Side-chain changes in a nanobody modelled against a Phytophthora superoxide dismutase domain protein

The starting design is a 120-residue nanobody that sits with its CDR2 and CDR3 against a superoxide dismutase copper/zinc binding domain-containing protein from Phytophthora. All structures are computed, and each effect described reflects a model's assessment of the interface rather than a measurement.

Target, possibly one domain of the protein: MVRSFAALAATLAVASAQPSFVYKFDAANAGGVDGSIHIKYAGENSSTATITAALDFSRVNQSEIVAFDANCTSDVVTGWKWHIHTNWSSPQSSDSFKQCAKAATGLHYDPLRACGPVSEYNAEPECAAKIKSYACNPANYTADPLACEKGDLSGKFGAFKLGEDSTVAEQWTDDHFPLPSENTESWSIVLHAMCGQESRISCAHRTVEEAEVDQSTPVQQEAPVPAPGCGA

Starting nanobody: QVQLQESGGGLVQAGGSLRLSCAASGSSITSYDMGWYRQAPGKQRELVAHSDIKGFIFYADSVKGRFTISRDNAKNTVYLQMNSLKPEDTAVYYCNADTDSESPDAENYWGQGTQVTVSS

Predicted structure:
Amino acid sequence: MVRSFAALAATLAVASAQPSFVYKFDAANAGGVDGSIHIKYAGENSSTATITAALDFSRVNQSEIVAFDANCTSDVVTGWKWHIHTNWSSPQSSDSFKQCAKAATGLHYDPLRACGPVSEYNAEPECAAKIKSYACNPANYTADPLACEKGDLSGKFGAFKLGEDSTVAEQWTDDHFPLPSENTESWSIVLHAMCGQESRISCAHRTVEEAEVDQSTPVQQEAPVPAPGCGA
Amino acid sequence: QVQLQESGGGLVQAGGSLRLSCAASGSSITSYDMGWYRQAPGKQRELVAHSDIKGFIFYADSVKGRFTISRDNAKNTVYLQMNSLKPEDTAVYYCNADTDSESPDAENYWGQGTQVTVSS
Repeated sequence: MVRSFAALAATLAVASAQPSFVYKFDAANAGGVDGSIHIKYAGENSSTATITAALDFSRVNQSEIVAFDANCTSDVVTGWKWHIHTNWSSPQSSDSFKQCAKAATGLHYDPLRACGPVSEYNAEPECAAKIKSYACNPANYTADPLACEKGDLSGKFGAFKLGEDSTVAEQWTDDHFPLPSENTESWSIVLHAMCGQESRISCAHRTVEEAEVDQSTPVQQEAPVPAPGCGA
Repeated sequence: QVQLQESGGGLVQAGGSLRLSCAASGSSITSYDMGWYRQAPGKQRELVAHSDIKGFIFYADSVKGRFTISRDNAKNTVYLQMNSLKPEDTAVYYCNADTDSESPDAENYWGQGTQVTVSS
């Protein structure tokens, strides 16, 4: 008599990665801005992301801004625009104006050609014709996600508004954020003082954080935990 | 309102040199970031050389060490000196003047372009 062994089915938990990227601002190299902007995706293929800004502007030198941007005549800047720019090829520099210059950080990430004035496509005739009608703000973004460049974070979420402590601690959820597959290490986030020409004052390069593992779905066999996010 | 007129393009053998000129009228080039861009057939327009209003200069890696951007404010003219030309440099070259401004008053002007053809 041959006894058959019953195979036990093992339940496996399938871990779901949540890619996470950070843009770190170091006051010594980022025009006096210190802190981070975090982007955490809901999943590996999700356009849903949580954006968390924790920034300290107290070491920003207003006199340097006014000296750099002759059209900026204010004693203080309390509003800051912020965008995903397409490049990070700056030489090593403690001069943030040089490090953040257009040649080093490029233009706004705009693959769907919403066509703001600083769109990566602003040289194309189709885009040039749209520039004067570009009207990206939180209300228009809510009504139509195509109203904003994908990289126009301050247009989508609002500019940073500084109070007496010169800090920002805010969070947003965006369901039309650039996919994890679009998010690349060549990107920068550039901060623009809302004064004068709204010049590029501060910028940060993307770094990769280890992806968080979501243990919400058991399966019948052991599965490997997904590797941490891409580009690490 | 700024008008930009490129000149100095043409046919040249590989290893040769050309000097492009961009004459501006209507406003001073000292008020703008000035750039040279190029576009080969079937490709997007790409930045070649850039001189910002604060004097920062950038070159694309593909041209670094071979091309030089310069300004002559008295002639209201921007130049691109192109040395050691390669067939891959064949493109229409465009002059650009812009304010790089986030405001609705942003200005962005383009020339008509000048053809550069580098034969092997």

Numbering runs sequentially along each chain, not by an antibody scheme. CDR2 lies against the target's helical residues F68, K98, K102 and A103. In CDR3, D98 and D100 form salt bridges with target K102 and R200, while binder E102 nestles among target H83, V118, H192 and E198 and hydrogen-bonds to target H108. Framework W110 rests on target A123. Every mutation is made in the binder, and each mutant is compared with its parent, the best design up to that point.

The first mutant is D100E, at the CDR3 aspartate that leans on target K102 and pairs with target R200. The modelled interface deteriorates. The glutamate only grazes target A101 and Q197, and the salt bridge is gone, although binder R45 gains contact with target A123. Since the charge is unchanged, the extra methylene probably carries the carboxylate out of position.

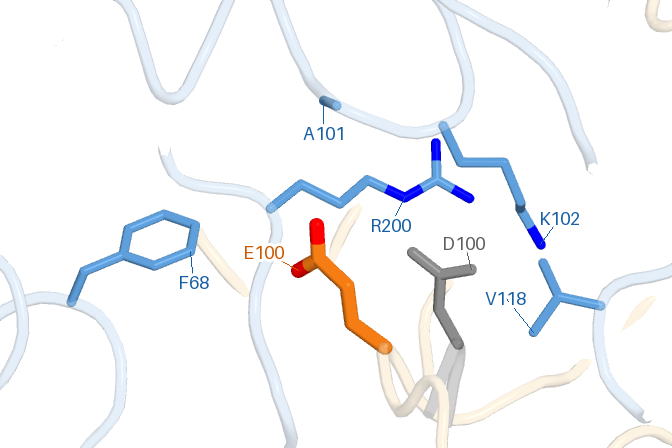
D100E is shown with the old side chain in gray, the new one in orange, and target F68, A101, K102, V118 and R200 in blue. Throughout, dashed lines are the polar contacts of just the one model drawn; the description keeps to bonds found in a majority of the models.

F58W/S101T alters a CDR2 ring that lies on target A103 and a CDR3 serine that hydrogen-bonds to target Q197, including its backbone. Together the mutations are predicted to impair binding. W58 still lies on that alanine, whereas T101 loses the hydrogen bonds and merely brushes target P117, V118 and Q197. Their loss is a plausible cause, but the two mutations cannot be judged separately.

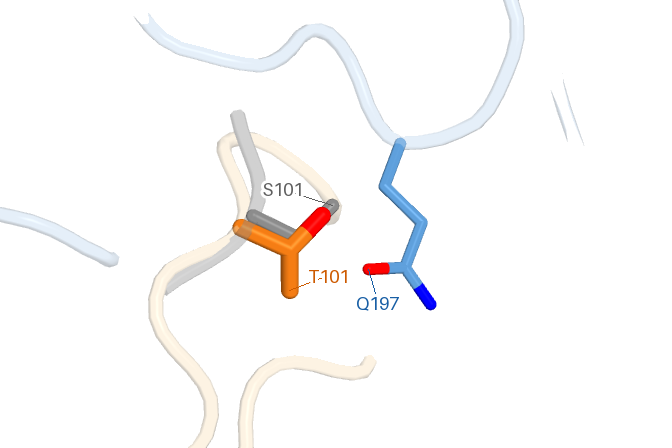
S101T is shown beside target Q197.

D98E lengthens the CDR3 acid that pairs with target K102. This mutant is less likely to bind, by the model. E98 keeps the salt bridge and adds packing against the lysine, but binder S101 loses a hydrogen bond to target Q197. The longer side chain may maintain its ion pair at the cost of shifting the loop.

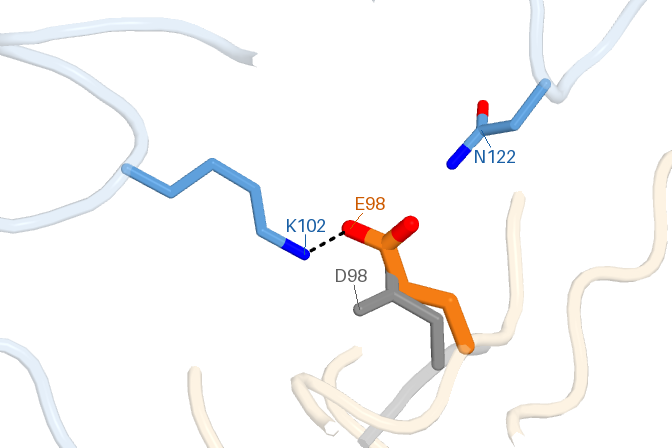
D98E is shown with target K102 and N122.

H50W/F56W enlarges two CDR2 rings, which touch target K102 and K98 respectively. The modelled interface improves, and this mutant becomes the parent. W50 covers target K102, A103, G106 and L107, and W56 spreads over target F68, F97, K98 and A101. Binder D33 also gains a salt bridge with target K102, and binder Y37 meets target A123. Broad rings should suit this surface of phenylalanines, alanines and lysine stems, though neither mutation can be credited alone.

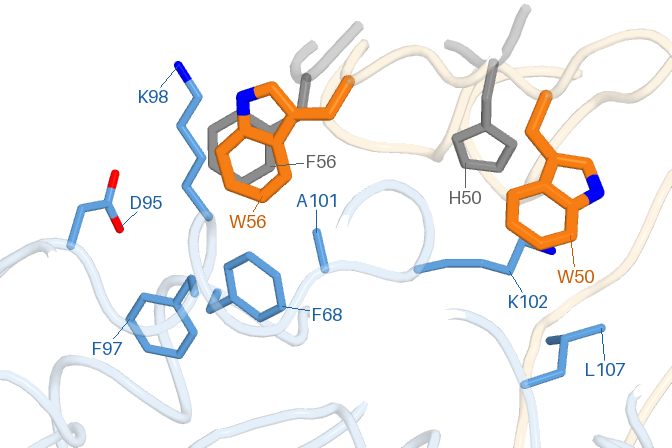
H50W/F56W is shown among target F68, D95, F97, K98, A101, K102 and L107.

T99I replaces a CDR3 threonine that has only glancing contact with target Q197. The change is predicted to be harmful. Isoleucine is just as peripheral, but contacts shift elsewhere. Binder D105 and N108 gain polar links to target K132 and N122, while the D33 salt bridge, the Y37 contact and the reach of W50 to target G106 disappear. Position 99 may therefore matter through the way it sets the loop.

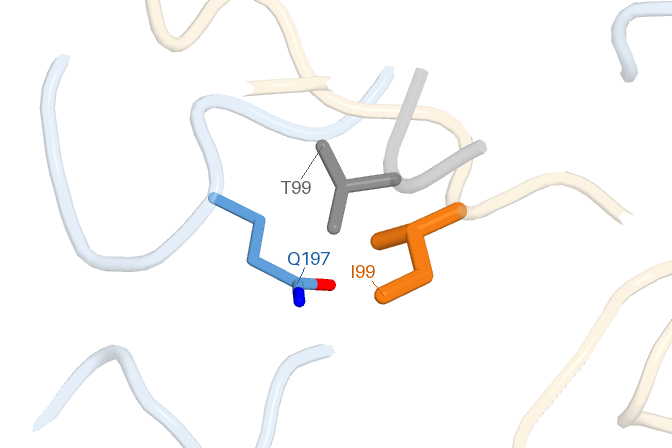
T99I is shown next to target Q197.

W50F shrinks the ring spanning target K102, A103, G106 and L107. It is predicted to boost binding, and F50 joins W56 in the parent. The phenylalanine touches only target K102 and A103, so the amount of contact does not explain the gain. A smaller nonpolar ring may simply fit with less strain.

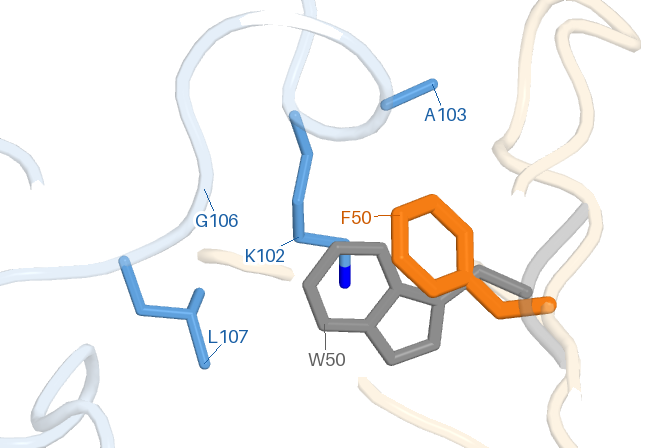
W50F is shown with target K102, A103, G106 and L107.

F58Y/S103P adds a hydroxyl to the ring on target A103 and replaces a CDR3 serine that skims target P117. The pair is predicted to diminish binding. Y58 retains its contact and binder P103 settles against target P117, but binder D100 no longer leans on target K102. Proline may restrict the loop unfavorably, although the tyrosine could also be responsible.

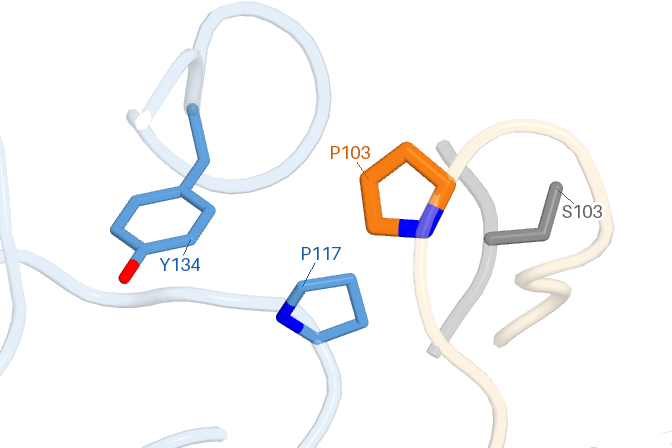
S103P is shown near target P117 and Y134.

F50Y puts a hydroxyl on the ring lying against target K102 and A103. The modelled interface deteriorates sharply. Y50 touches the same residues, while binder D33 loses its packing against the lysine and binder R45 meets target A123. These shifts hardly account for so large an effect. Possibly the hydroxyl is crowded, or buried without a hydrogen-bond partner.

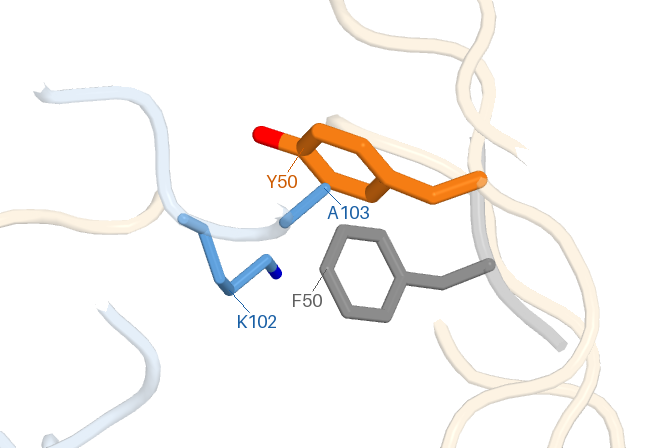
F50Y is shown against target K102 and A103.

D100W substitutes a large aromatic group for the aspartate between target K102 and R200. By the model, this mutant is much less likely to bind. The tryptophan lies against the arginine but cannot form a salt bridge, and neither it nor binder D33 packs against target K102. Packing seems a poor substitute for charge pairing here.

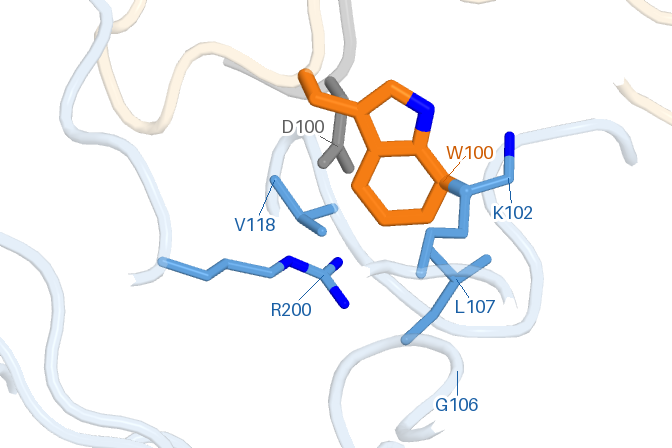
D100W is shown among target K102, G106, L107, V118 and R200.

K54L changes the CDR2 lysine that rests on target F68 and hydrogen-bonds to its backbone. The mutation is predicted to impair binding. Leucine keeps the packing but cannot donate a side-chain hydrogen bond, and a new backbone bond from binder A106 to target K132 does not compensate. A purely nonpolar group may be ill suited to this spot.

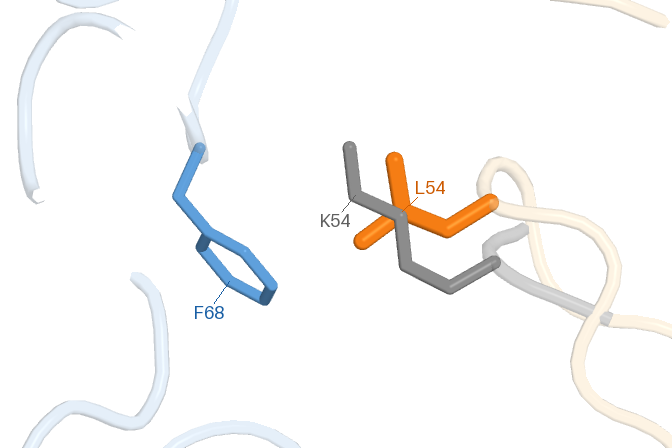
K54L is shown beside target F68.

F50G removes the side chain that covers target K102 and A103. The model predicts diminished binding. Glycine makes no lasting contact with the target, though binder R45 again reaches target A123. The lost packing is the likely cost, yet the penalty is smaller than with tyrosine, suggesting that a gap is easier to tolerate here than a misplaced hydroxyl.

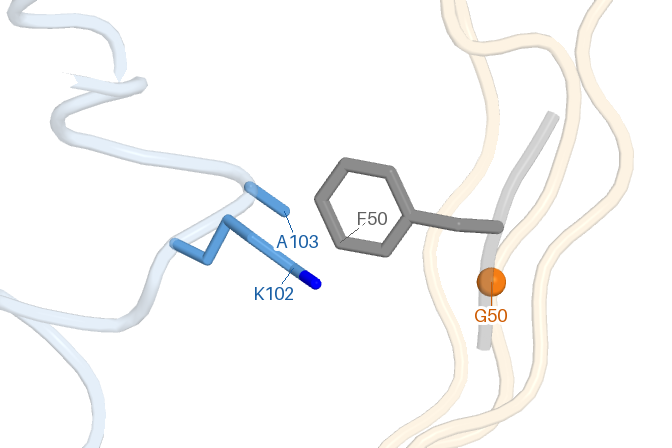
F50G is shown with target K102 and A103.

S103N exchanges the serine at the fringe of target P117 for a larger polar residue. It is predicted to be harmless but no help, so the parent keeps its serine. Asparagine makes the same faint contact, as expected if this side chain faces mostly solvent.

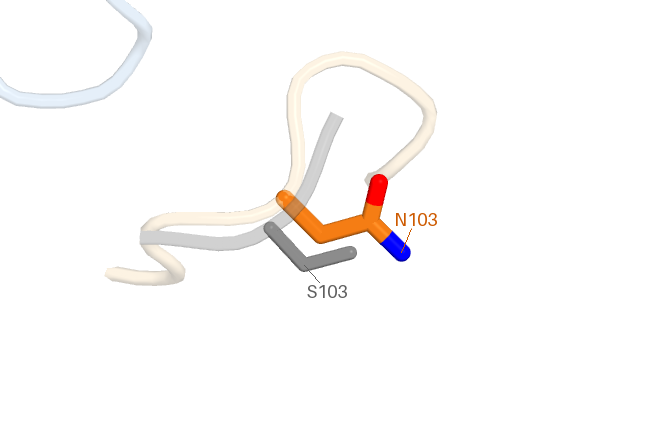
S103N is shown with no target residue close enough to be drawn.

D100R reverses the charge of the residue that touches target K102 and pairs with target R200. A large loss of binding is predicted. The new arginine lies against target F68 instead, and binder D33 loses both its packing and its salt bridge with target K102. Repulsion from the basic pair probably contributes. Together with the glutamate and tryptophan mutants, this suggests that position 100 needs a side chain both short and acidic.

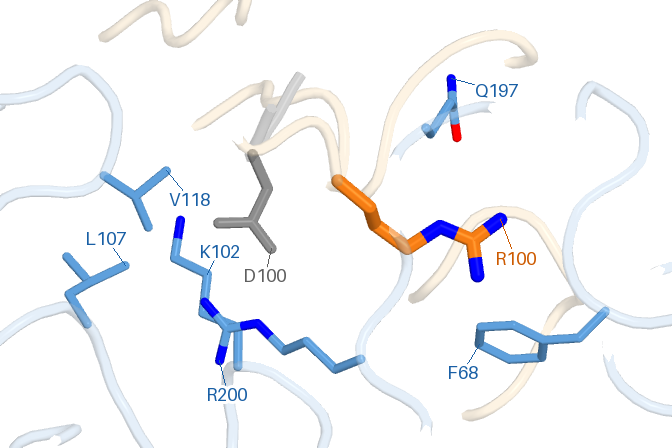
D100R is shown among target F68, K102, L107, V118, Q197 and R200.

K54H places an imidazole where lysine contacts target F68 and bonds to its backbone. The mutation is predicted to be helpful and is carried forward with F50 and W56. Histidine rests on the same phenylalanine without the hydrogen bond, so that bond is evidently dispensable and cannot alone explain the leucine result. The contacts leave the gain unexplained, but a compact polar ring may pair well with target F68 while tolerating solvent.

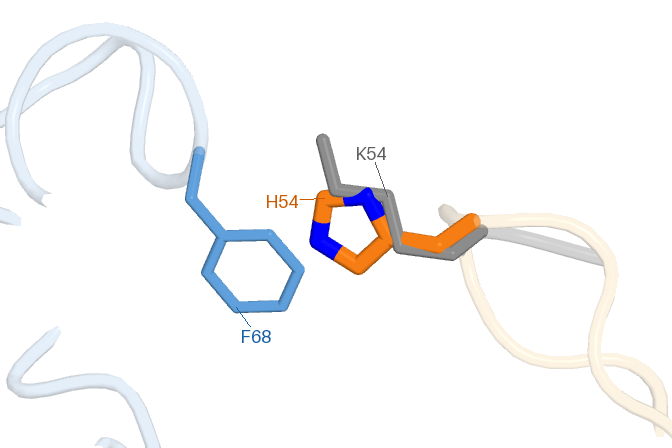
K54H is shown next to target F68.

H54F swaps that ring on target F68 for a larger, nonpolar one. The modelled interface deteriorates markedly. F54 spreads across target F68, F97, K98 and A101, while binder W56 loses target F68, F97 and A101 and moves onto target A103. Binder E102 gains a backbone hydrogen bond with target Q197. The phenylalanine appears to compete for the patch that the tryptophan already filled, upsetting the pose.

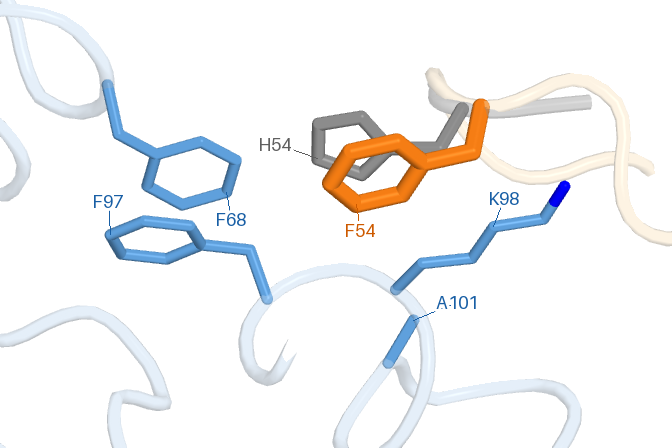
H54F is shown with target F68, F97, K98 and A101, the old binder being laid onto the new pose.

The best design overall is H50F/K54H/F56W. Its interface is modelled with confidence, and by the model it is far more likely to bind than the starting nanobody.

Final nanobody: QVQLQESGGGLVQAGGSLRLSCAASGSSITSYDMGWYRQAPGKQRELVAFSDIHGWIFYADSVKGRFTISRDNAKNTVYLQMNSLKPEDTAVYYCNADTDSESPDAENYWGQGTQVTVSS

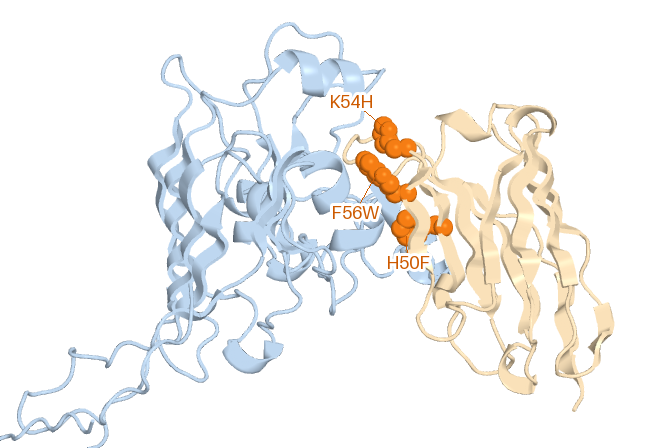
The whole final complex is shown with the target in pale blue, the binder in pale orange, and the side chains that differ from the start as orange spheres.

Against this target, the predictions favor a binder that combines fitted rings with short acids. In CDR2, that means phenylalanine at 50 over target K102 and A103, histidine at 54 against target F68, and phenylalanine at 58 on target A103. Tryptophan at 56 covers target F68, F97, K98 and A101, although its benefit was never isolated. Binder D33, D98 and D100 surround target K102, with D100 also pairing with target R200. Binder E102, set among the target's histidines, and Y37 and W110 on target A123 complete the main contacts but were not varied.

The predictions argue against lengthening the acids at 98 and 100, placing bulk or positive charge at 100, using tyrosine or glycine at 50, isoleucine at 99, and leucine or phenylalanine at 54. They favor side chains that fit their own patch without displacing their neighbors, even when a larger one would touch more of the target.